# Minibinder changes against a Burkholderiaceae helix-turn-helix protein

The target is a helix-turn-helix domain-containing protein from Burkholderiaceae.

Target sequence: MPVVTAARALFAHNVRHHRTRLGVSQVALAHAAGLGRNVVPNIELRASNVRLDTVNRLAVALDIDPCILLAPPTERYSVGYSERALDEVVSLNLRTLRSRLGMSQEQTAVAAGLVRNYVYKIESRNVAAITLDTLDALASALQVECWQLLV

Starting binder: PSLEEQLMEKVEKYVKDPEKLMEALEEAAEVMMKNGEKDTAQAVLLQATGKARGNPELYDQIVALIRKISQ

The two are predicted to dock like this:
Amino acid sequence: MPVVTAARALFAHNVRHHRTRLGVSQVALAHAAGLGRNVVPNIELRASNVRLDTVNRLAVALDIDPCILLAPPTERYSVGYSERALDEVVSLNLRTLRSRLGMSQEQTAVAAGLVRNYVYKIESRNVAAITLDTLDALASALQVECWQLLV
Amino acid sequence: PSLEEQLMEKVEKYVKDPEKLMEALEEAAEVMMKNGEKDTAQAVLLQATGKARGNPELYDQIVALIRKISQ
């Protein structure tokens, strides 16, 4: 069976936690986020490598910063989330963090197990829809937690 | 326009009038629950919490309504 990334596991847990805190069904949450009715069940089963735009839609619907949804569980958090361009946020953080480590775009992509030009494509805004598994791989290559790429 | 769409328009309109908004939400939720549309009622109420940003009392009232219909 494929290994479930830390990003998928954290997202699944946090989505379930905050959804049940509000008392809403999986179908109701998917509806509120403008997503298909099977999206939230698949996320909570850790069966879906969703893109960051899906993370963003759920963050908006739950009114919670997506950093919280990808961080280790906590009982303390601020309510309120204004939508951000998460792919752009990741791009800026990726550039900053890899530069601090003295890593080129190619070195970072190879360390993350991605095609050589992947980081170049992200940072030049040649749209590569970033997924949870890719976010996890980049975080690992940069020796940070996934939520730190969304700050 | 659907009941869902009409309600979201009222949410936008009444976000600064919590009493009118809560009256509209409770009425719409009651109708949806009678029609067997519990998931839709929860979704609309959840979307309304997003529009209640900056008004913690209104936010809490909407969440309480969500929890009430979830029982």

All structures and binding effects here are computed, not measured, and may be mistaken.

## Round 1: phenylalanine in place of Ile66, tyrosine in place of Arg67

On binder helix 4, Ile66 grazes target Leu22, Gly23 and Val24, while Arg67 hydrogen-bonds to the backbone of target Arg21. With both made aromatic, the variant comes out behind in the prediction, and the start remains the working design. No reliable pose emerges. The rings may crowd this spot, but their effects cannot be separated.

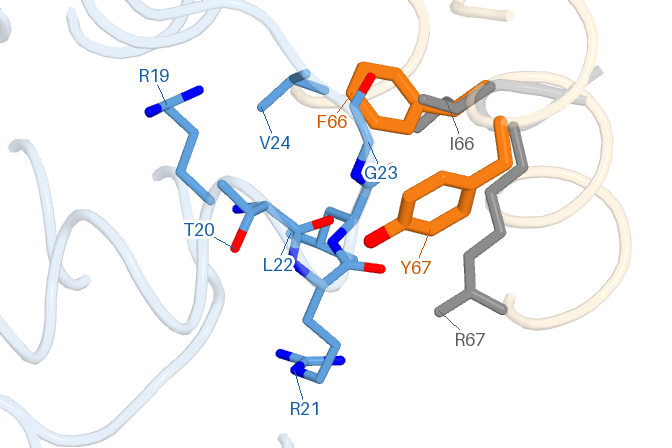
Phe66 and Tyr67 laid onto the earlier pose near target Arg19 through Val24, with old side chains gray, new ones orange and target residues blue. Here and below, any dashes link polar atoms that lie close in one sampled model; the description keeps to bonds found in a majority of the models.

## Round 2: leucine in place of Asp39

Asp39, on binder helix 3, hydrogen-bonds to target Ser25 and rests against Val27. Leucine here is predicted to weaken binding greatly. The complex cannot be modelled with confidence, but leucine's side chain cannot accept a hydrogen bond, which suggests that the link to Ser25 matters.

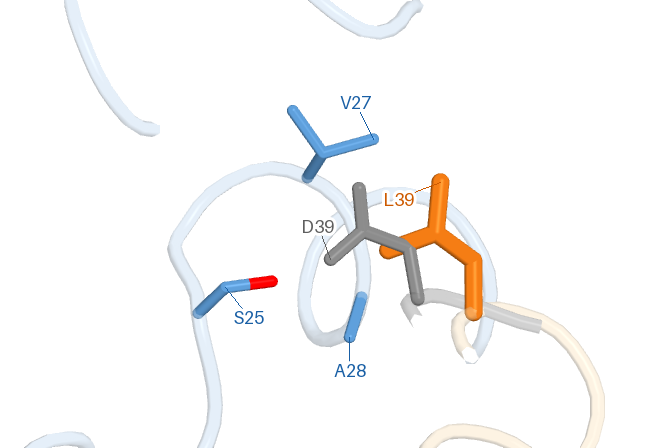
Leucine in place of Asp39, beside target Ser25, Val27 and Ala28.

## Round 3: valine in place of Gly50

Gly50 lies in binder helix 3 and has no lasting contact with the target. Valine ranks better and enters the working design. It leans on target Asp63, and binder Ile66 now meets target Val24, although binder Leu46 loses target Ala32. A small hydrophobic side chain probably fills space that glycine leaves empty.

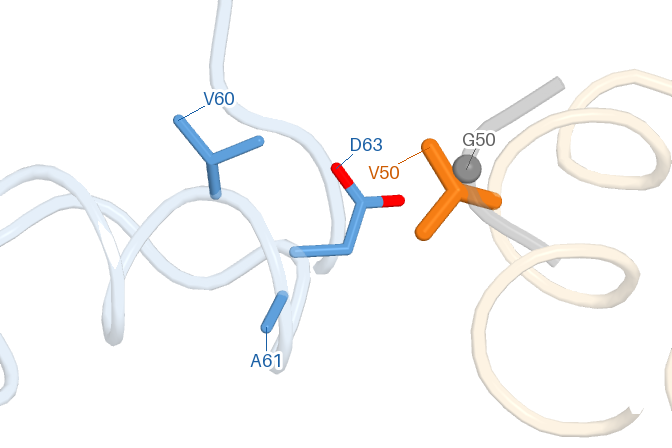
Valine in place of Gly50, with target Val60, Ala61 and Asp63.

## Round 4: glutamine in place of both Tyr59 and Arg67

In binder helix 4, Tyr59 only brushes target Arg21 and Leu22, and Arg67 bonds to the Arg21 backbone. The modelled interface improves markedly, and both glutamines are carried forward.

Gln59 forms a hydrogen bond to target Asp63, while Gln67 preserves the backbone bond. Binder Leu46 also regains target Ala32, and Val50 reaches target Ala61. The new bond to Asp63 is a plausible source of the gain, though neither change is tested alone.

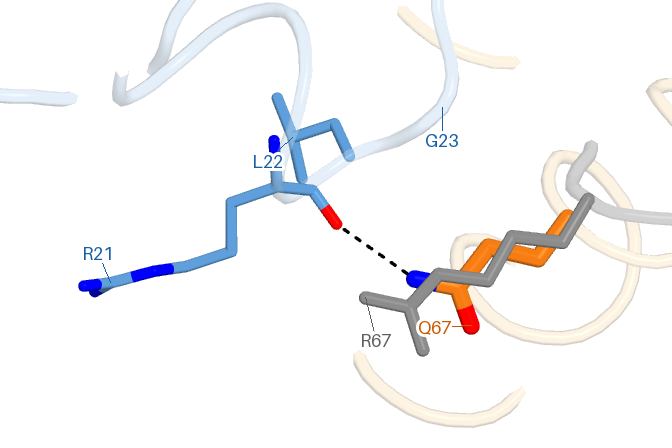
Glutamine in place of Arg67, next to target Arg21, Leu22 and Gly23.

## Round 5: isoleucine in place of Gln67, leucine in place of Ser70

These residues of binder helix 4 hydrogen-bond to the target backbone, Gln67 at Arg21 and Ser70 at Gly23. The hydrophobic pair ranks far worse than the working design and yields no dependable pose. Neither new side chain can form such bonds, so polar backbone groups may be left without partners.

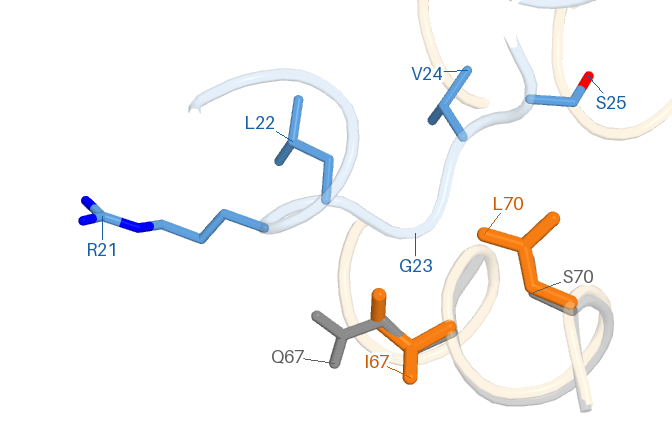
Ile67 and Leu70 laid onto the earlier pose, with target Arg21 through Ser25.

## Round 6: glycine in place of binder Ala28

The binder's own Ala28 sits in helix 2 and makes no consistent contact with the target. Glycine comes out ahead in the prediction and is kept. It has no steady contact either, so the contacts do not explain the gain.

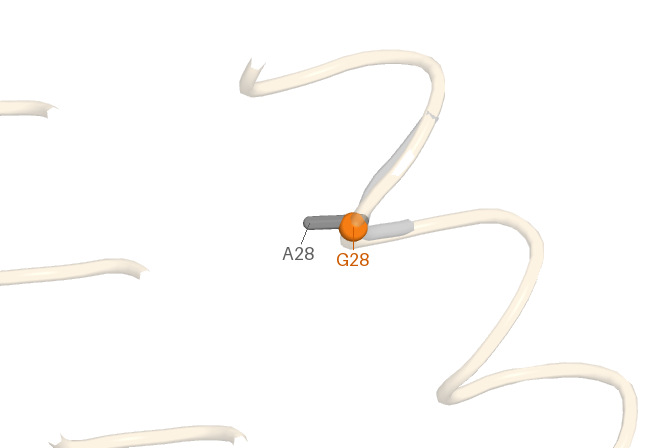
Glycine in place of binder Ala28, with no target residue near enough to draw.

## Round 7: lysine in place of Val50

In the working design, Val50 nestles against target Val60 and Ala61. Lysine is expected to reduce affinity sharply. It bonds to the Val60 backbone and touches target Asp63, but binder Leu46 loses target Ala32 and Ala61, and binder Gln59 loses its bond to Asp63. The long, charged side chain seems to make its contacts at its neighbours' expense.

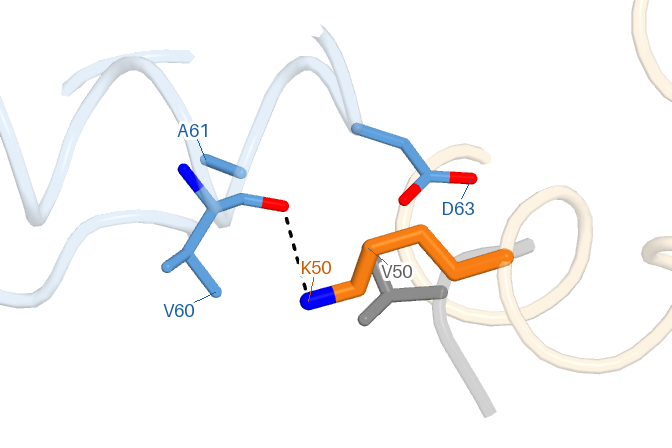
Lysine in place of Val50, near target Val60, Ala61 and Asp63.

## Round 8: threonine in place of Arg53, lysine in place of Ile66

Arg53, in a binder loop, forms a salt bridge with target Asp63, and binder Ile66 skims target Leu22, Gly23 and Val24. This variant falls far behind in the prediction. The binder adopts a different pose, with Thr53 making no stable contact and Lys66 lying against target Val151 and bonding to its backbone. Losing the salt bridge, placing a charge near hydrophobic residues, or both could disfavor the earlier pose.

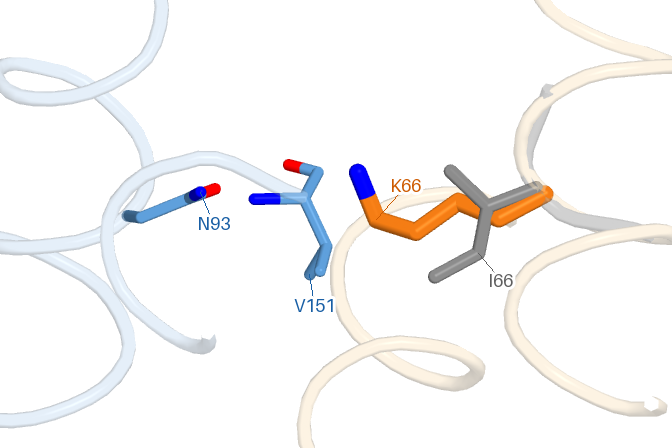
Lysine in place of Ile66, with the old binder laid onto the new pose near target Asn93 and Val151.

## Round 9: phenylalanine in place of Leu46, histidine in place of Gln59

Leu46, on binder helix 3, sits against target Ala32 and Ala61, while binder Gln59 bonds to target Asp63. Together the changes are predicted to weaken binding substantially, and the binder's placement becomes uncertain. Phenylalanine may be too bulky for the space, or histidine may fail to reproduce glutamine's bond.

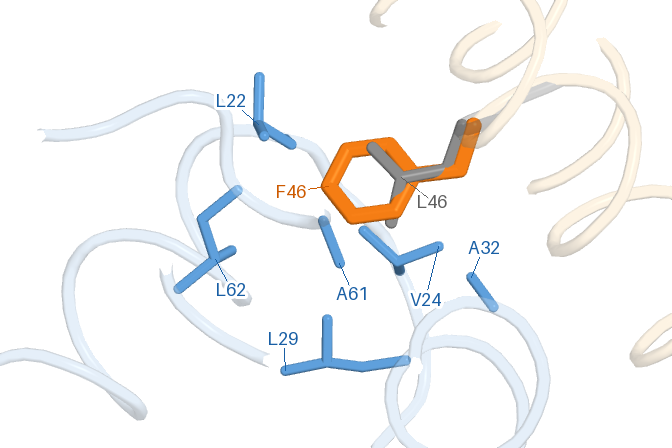
Phenylalanine in place of Leu46, among target Leu22, Val24, Leu29, Ala32, Ala61 and Leu62.

## Round 10: glutamine in place of Leu46

Here binder Leu46, the neighbour of target Ala32 and Ala61, changes alone. Glutamine ranks far worse, with no trustworthy pose to inspect. As the two side chains are similar in size, the likely cost is putting a polar amide into a hydrophobic patch.

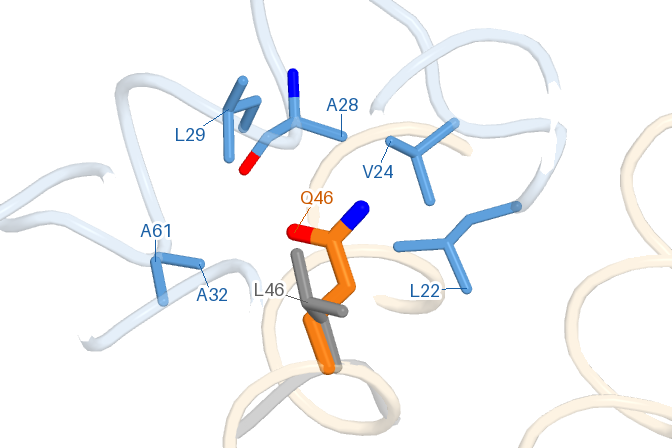
Gln46 laid onto the earlier pose, among target Leu22, Val24, Ala28, Leu29, Ala32 and Ala61.

## Round 11: arginine in place of Glu4, lysine in place of Leu46

Glu4, on binder helix 1, lies against target His31 and hydrogen-bonds to it, and Leu46 contacts target Ala32 and Ala61. Expected affinity drops steeply with the two positive residues. No convincing pose is found. Burying a charge at position 46 would be costly, in keeping with the glutamine result, though Arg4 may contribute too.

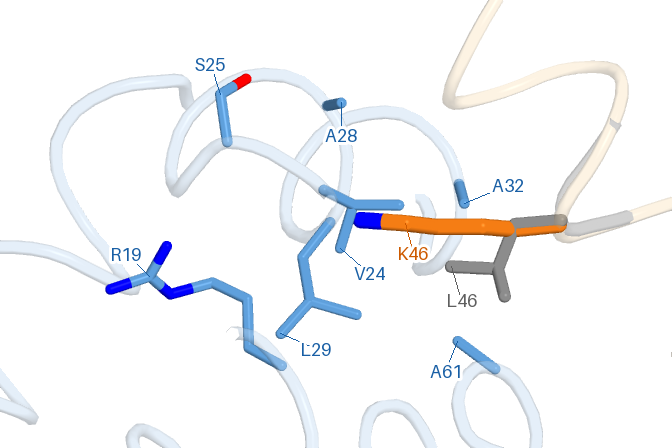
Lys46 laid onto the earlier pose, with target residues including Val24, Leu29, Ala32 and Ala61.

## Round 12: serine in place of Arg53, arginine in place of Gln67

Binder Arg53 pairs with target Asp63, and Gln67 bonds to the backbone of target Arg21. The modelled interface deteriorates badly. In an altered pose, Ser53 has no steady partner, while Arg67 forms a salt bridge with target Asp65, touches Val151 and sits near the like charge of Arg84. Since arginine at 67 is compatible with the original site in the starting design, the loss of Arg53 is the likelier cause.

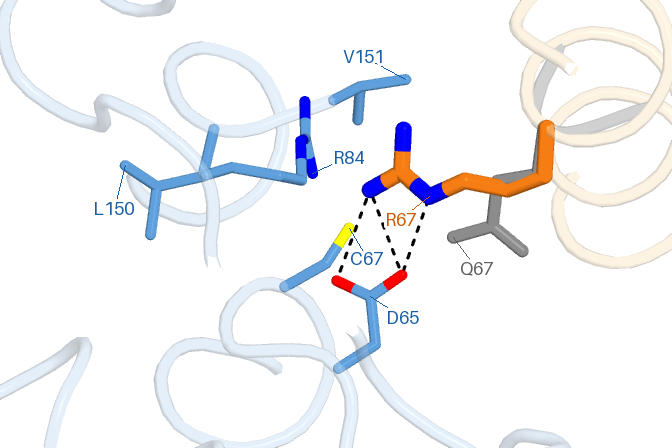
Arginine in place of Gln67, with the old binder laid onto the new pose near target Asp65, Cys67, Arg84, Leu150 and Val151.

## Round 13: leucine in place of Glu4, phenylalanine in place of Gln47

Binder Glu4 bonds to target His31, and Gln47, on binder helix 3, rests on target Ala32. The prediction puts this pair of changes far behind the working design. Leu4 scarcely reaches His31, Phe47 finds no lasting contact, and binder Ala43 loses target Ala28. The added hydrophobic surface apparently does not make up for the lost bond and packing.

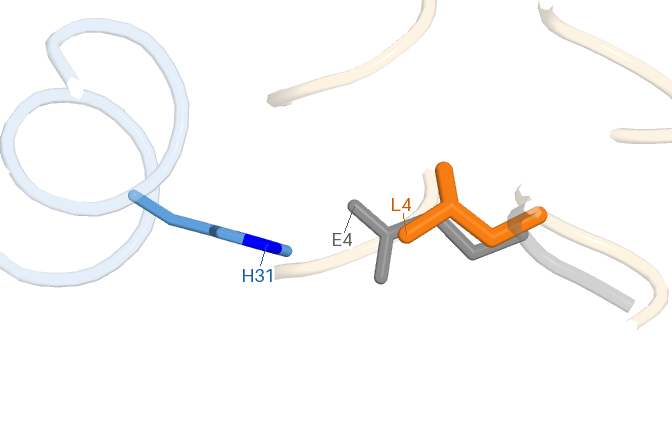
Leucine in place of Glu4, beside target His31.

## Round 14: isoleucine in place of Leu46

Binder Leu46, lying against target Ala32 and Ala61, is exchanged for its isomer. The ranking is essentially unchanged, and leucine stays. Ile46 retains both alanines and adds target Val24. Binder Arg53 gains a bond to the backbone of target Val60, and Ile66 meets target Leu22. Either aliphatic shape appears to fit, and the added contacts bring no clear advantage.

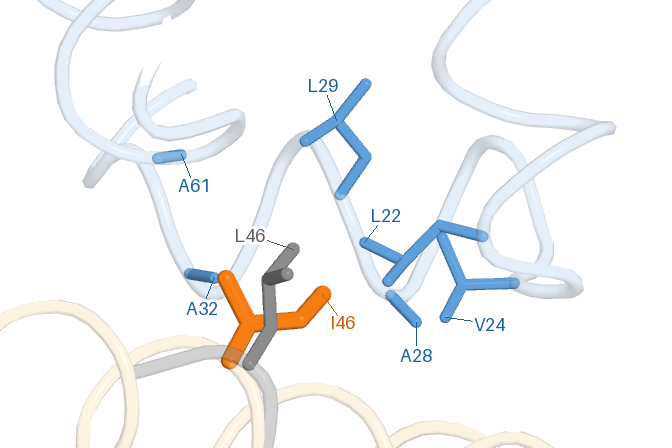
Isoleucine in place of Leu46, among target Leu22, Val24, Ala28, Leu29, Ala32 and Ala61.

## Round 15: phenylalanine in place of Gln42, tryptophan in place of Gln67

Gln42, on binder helix 3, hydrogen-bonds to the target backbone at Gly23 and Ser25 and to the Ser25 side chain, while touching target Val24 and Ala28. Binder Gln67 bonds to the backbone of target Arg21. The aromatic pair is expected to reduce affinity severely, and no pose is well supported. Bulky rings probably cannot reproduce the amides' bonding, although each one's share of the loss is unknown.

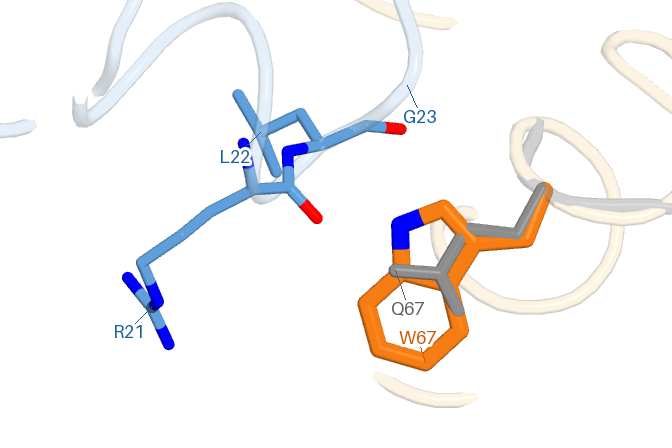
Trp67 laid onto the earlier pose, beside target Arg21, Leu22 and Gly23.

## Round 16: methionine in place of Ala43

Ala43, on binder helix 3, fits against target Ala28, His31 and Ala32. With methionine, the modelled interface deteriorates sharply. Met43 keeps His31 and Ala32 but not Ala28, and binder Glu4 loses both its bond and its packing with His31. Binder Ser70 gains contact with target Gly23. The longer side chain likely intrudes where the helices approach closely, displacing Glu4.

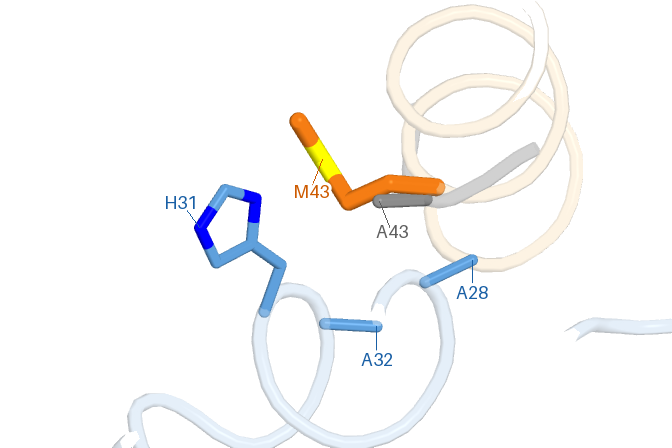
Methionine in place of Ala43, facing target Ala28, His31 and Ala32.

## Round 17: tyrosine in place of Gln47

Binder Gln47 lies against target Ala32. Tyrosine ranks worse and is not kept. Like phenylalanine at this position, it makes no steady target contact, which suggests that a rigid ring cannot settle where the flexible glutamine does.

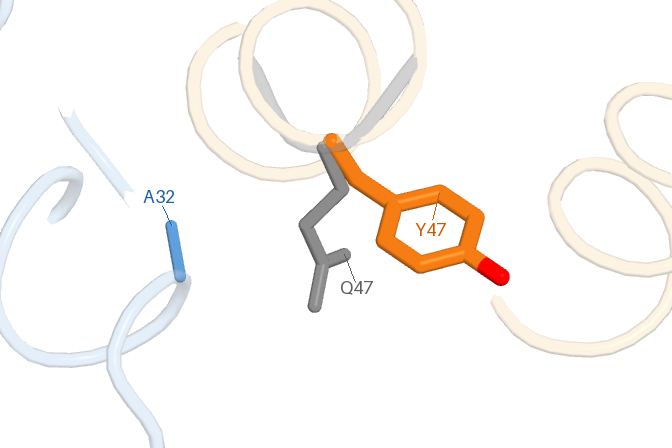
Tyrosine in place of Gln47, near target Ala32.

## The resulting design: Gly28, Val50, Gln59 and Gln67

The best design overall is the working design from round 6, which ranks far better than the start and has a confidently predicted interface. It carries glycine in place of Ala28, valine in place of Gly50, and glutamine in place of both Tyr59 and Arg67.

Final binder: PSLEEQLMEKVEKYVKDPEKLMEALEEGAEVMMKNGEKDTAQAVLLQATVKARGNPELQDQIVALIQKISQ

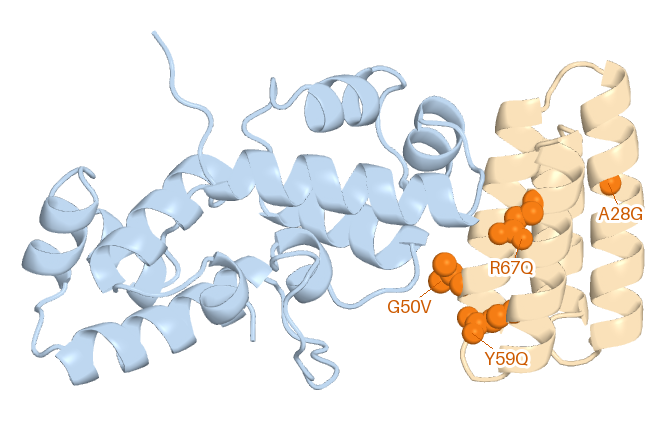
The whole final complex, with the target pale blue, the binder pale orange and side chains that differ from the start as orange spheres.

## What this target wants from a binder

The predictions favor a compact hydrophobic centre on binder helix 3. That means leucine or isoleucine at 46 against target Ala32 and Ala61, a small alanine at 43 against target Ala28, His31 and Ala32, and valine at 50 against target Val60 and Ala61.

Around that centre they favor polar side chains. Binder Asp39 and Gln42 bond to the target's loop from Gly23 to Ser25, and Gln67 and Ser70 to its backbone at Arg21 and Gly23. Binder Arg53 and Gln59 engage target Asp63, Glu4 holds target His31, and Gln47 covers target Ala32. Of these, only Asp39 and Gln47 are tested singly, so the case for the rest depends on paired changes. Glycine at binder position 28 is also favored, for no evident reason.

The predictions argue against a polar or charged residue at 46, lysine at 50, methionine at 43 and aromatic rings at 47. They also disfavor trading the hydrogen-bonding side chains for hydrophobic ones, and both variants lacking Arg53 shift pose and rank far worse.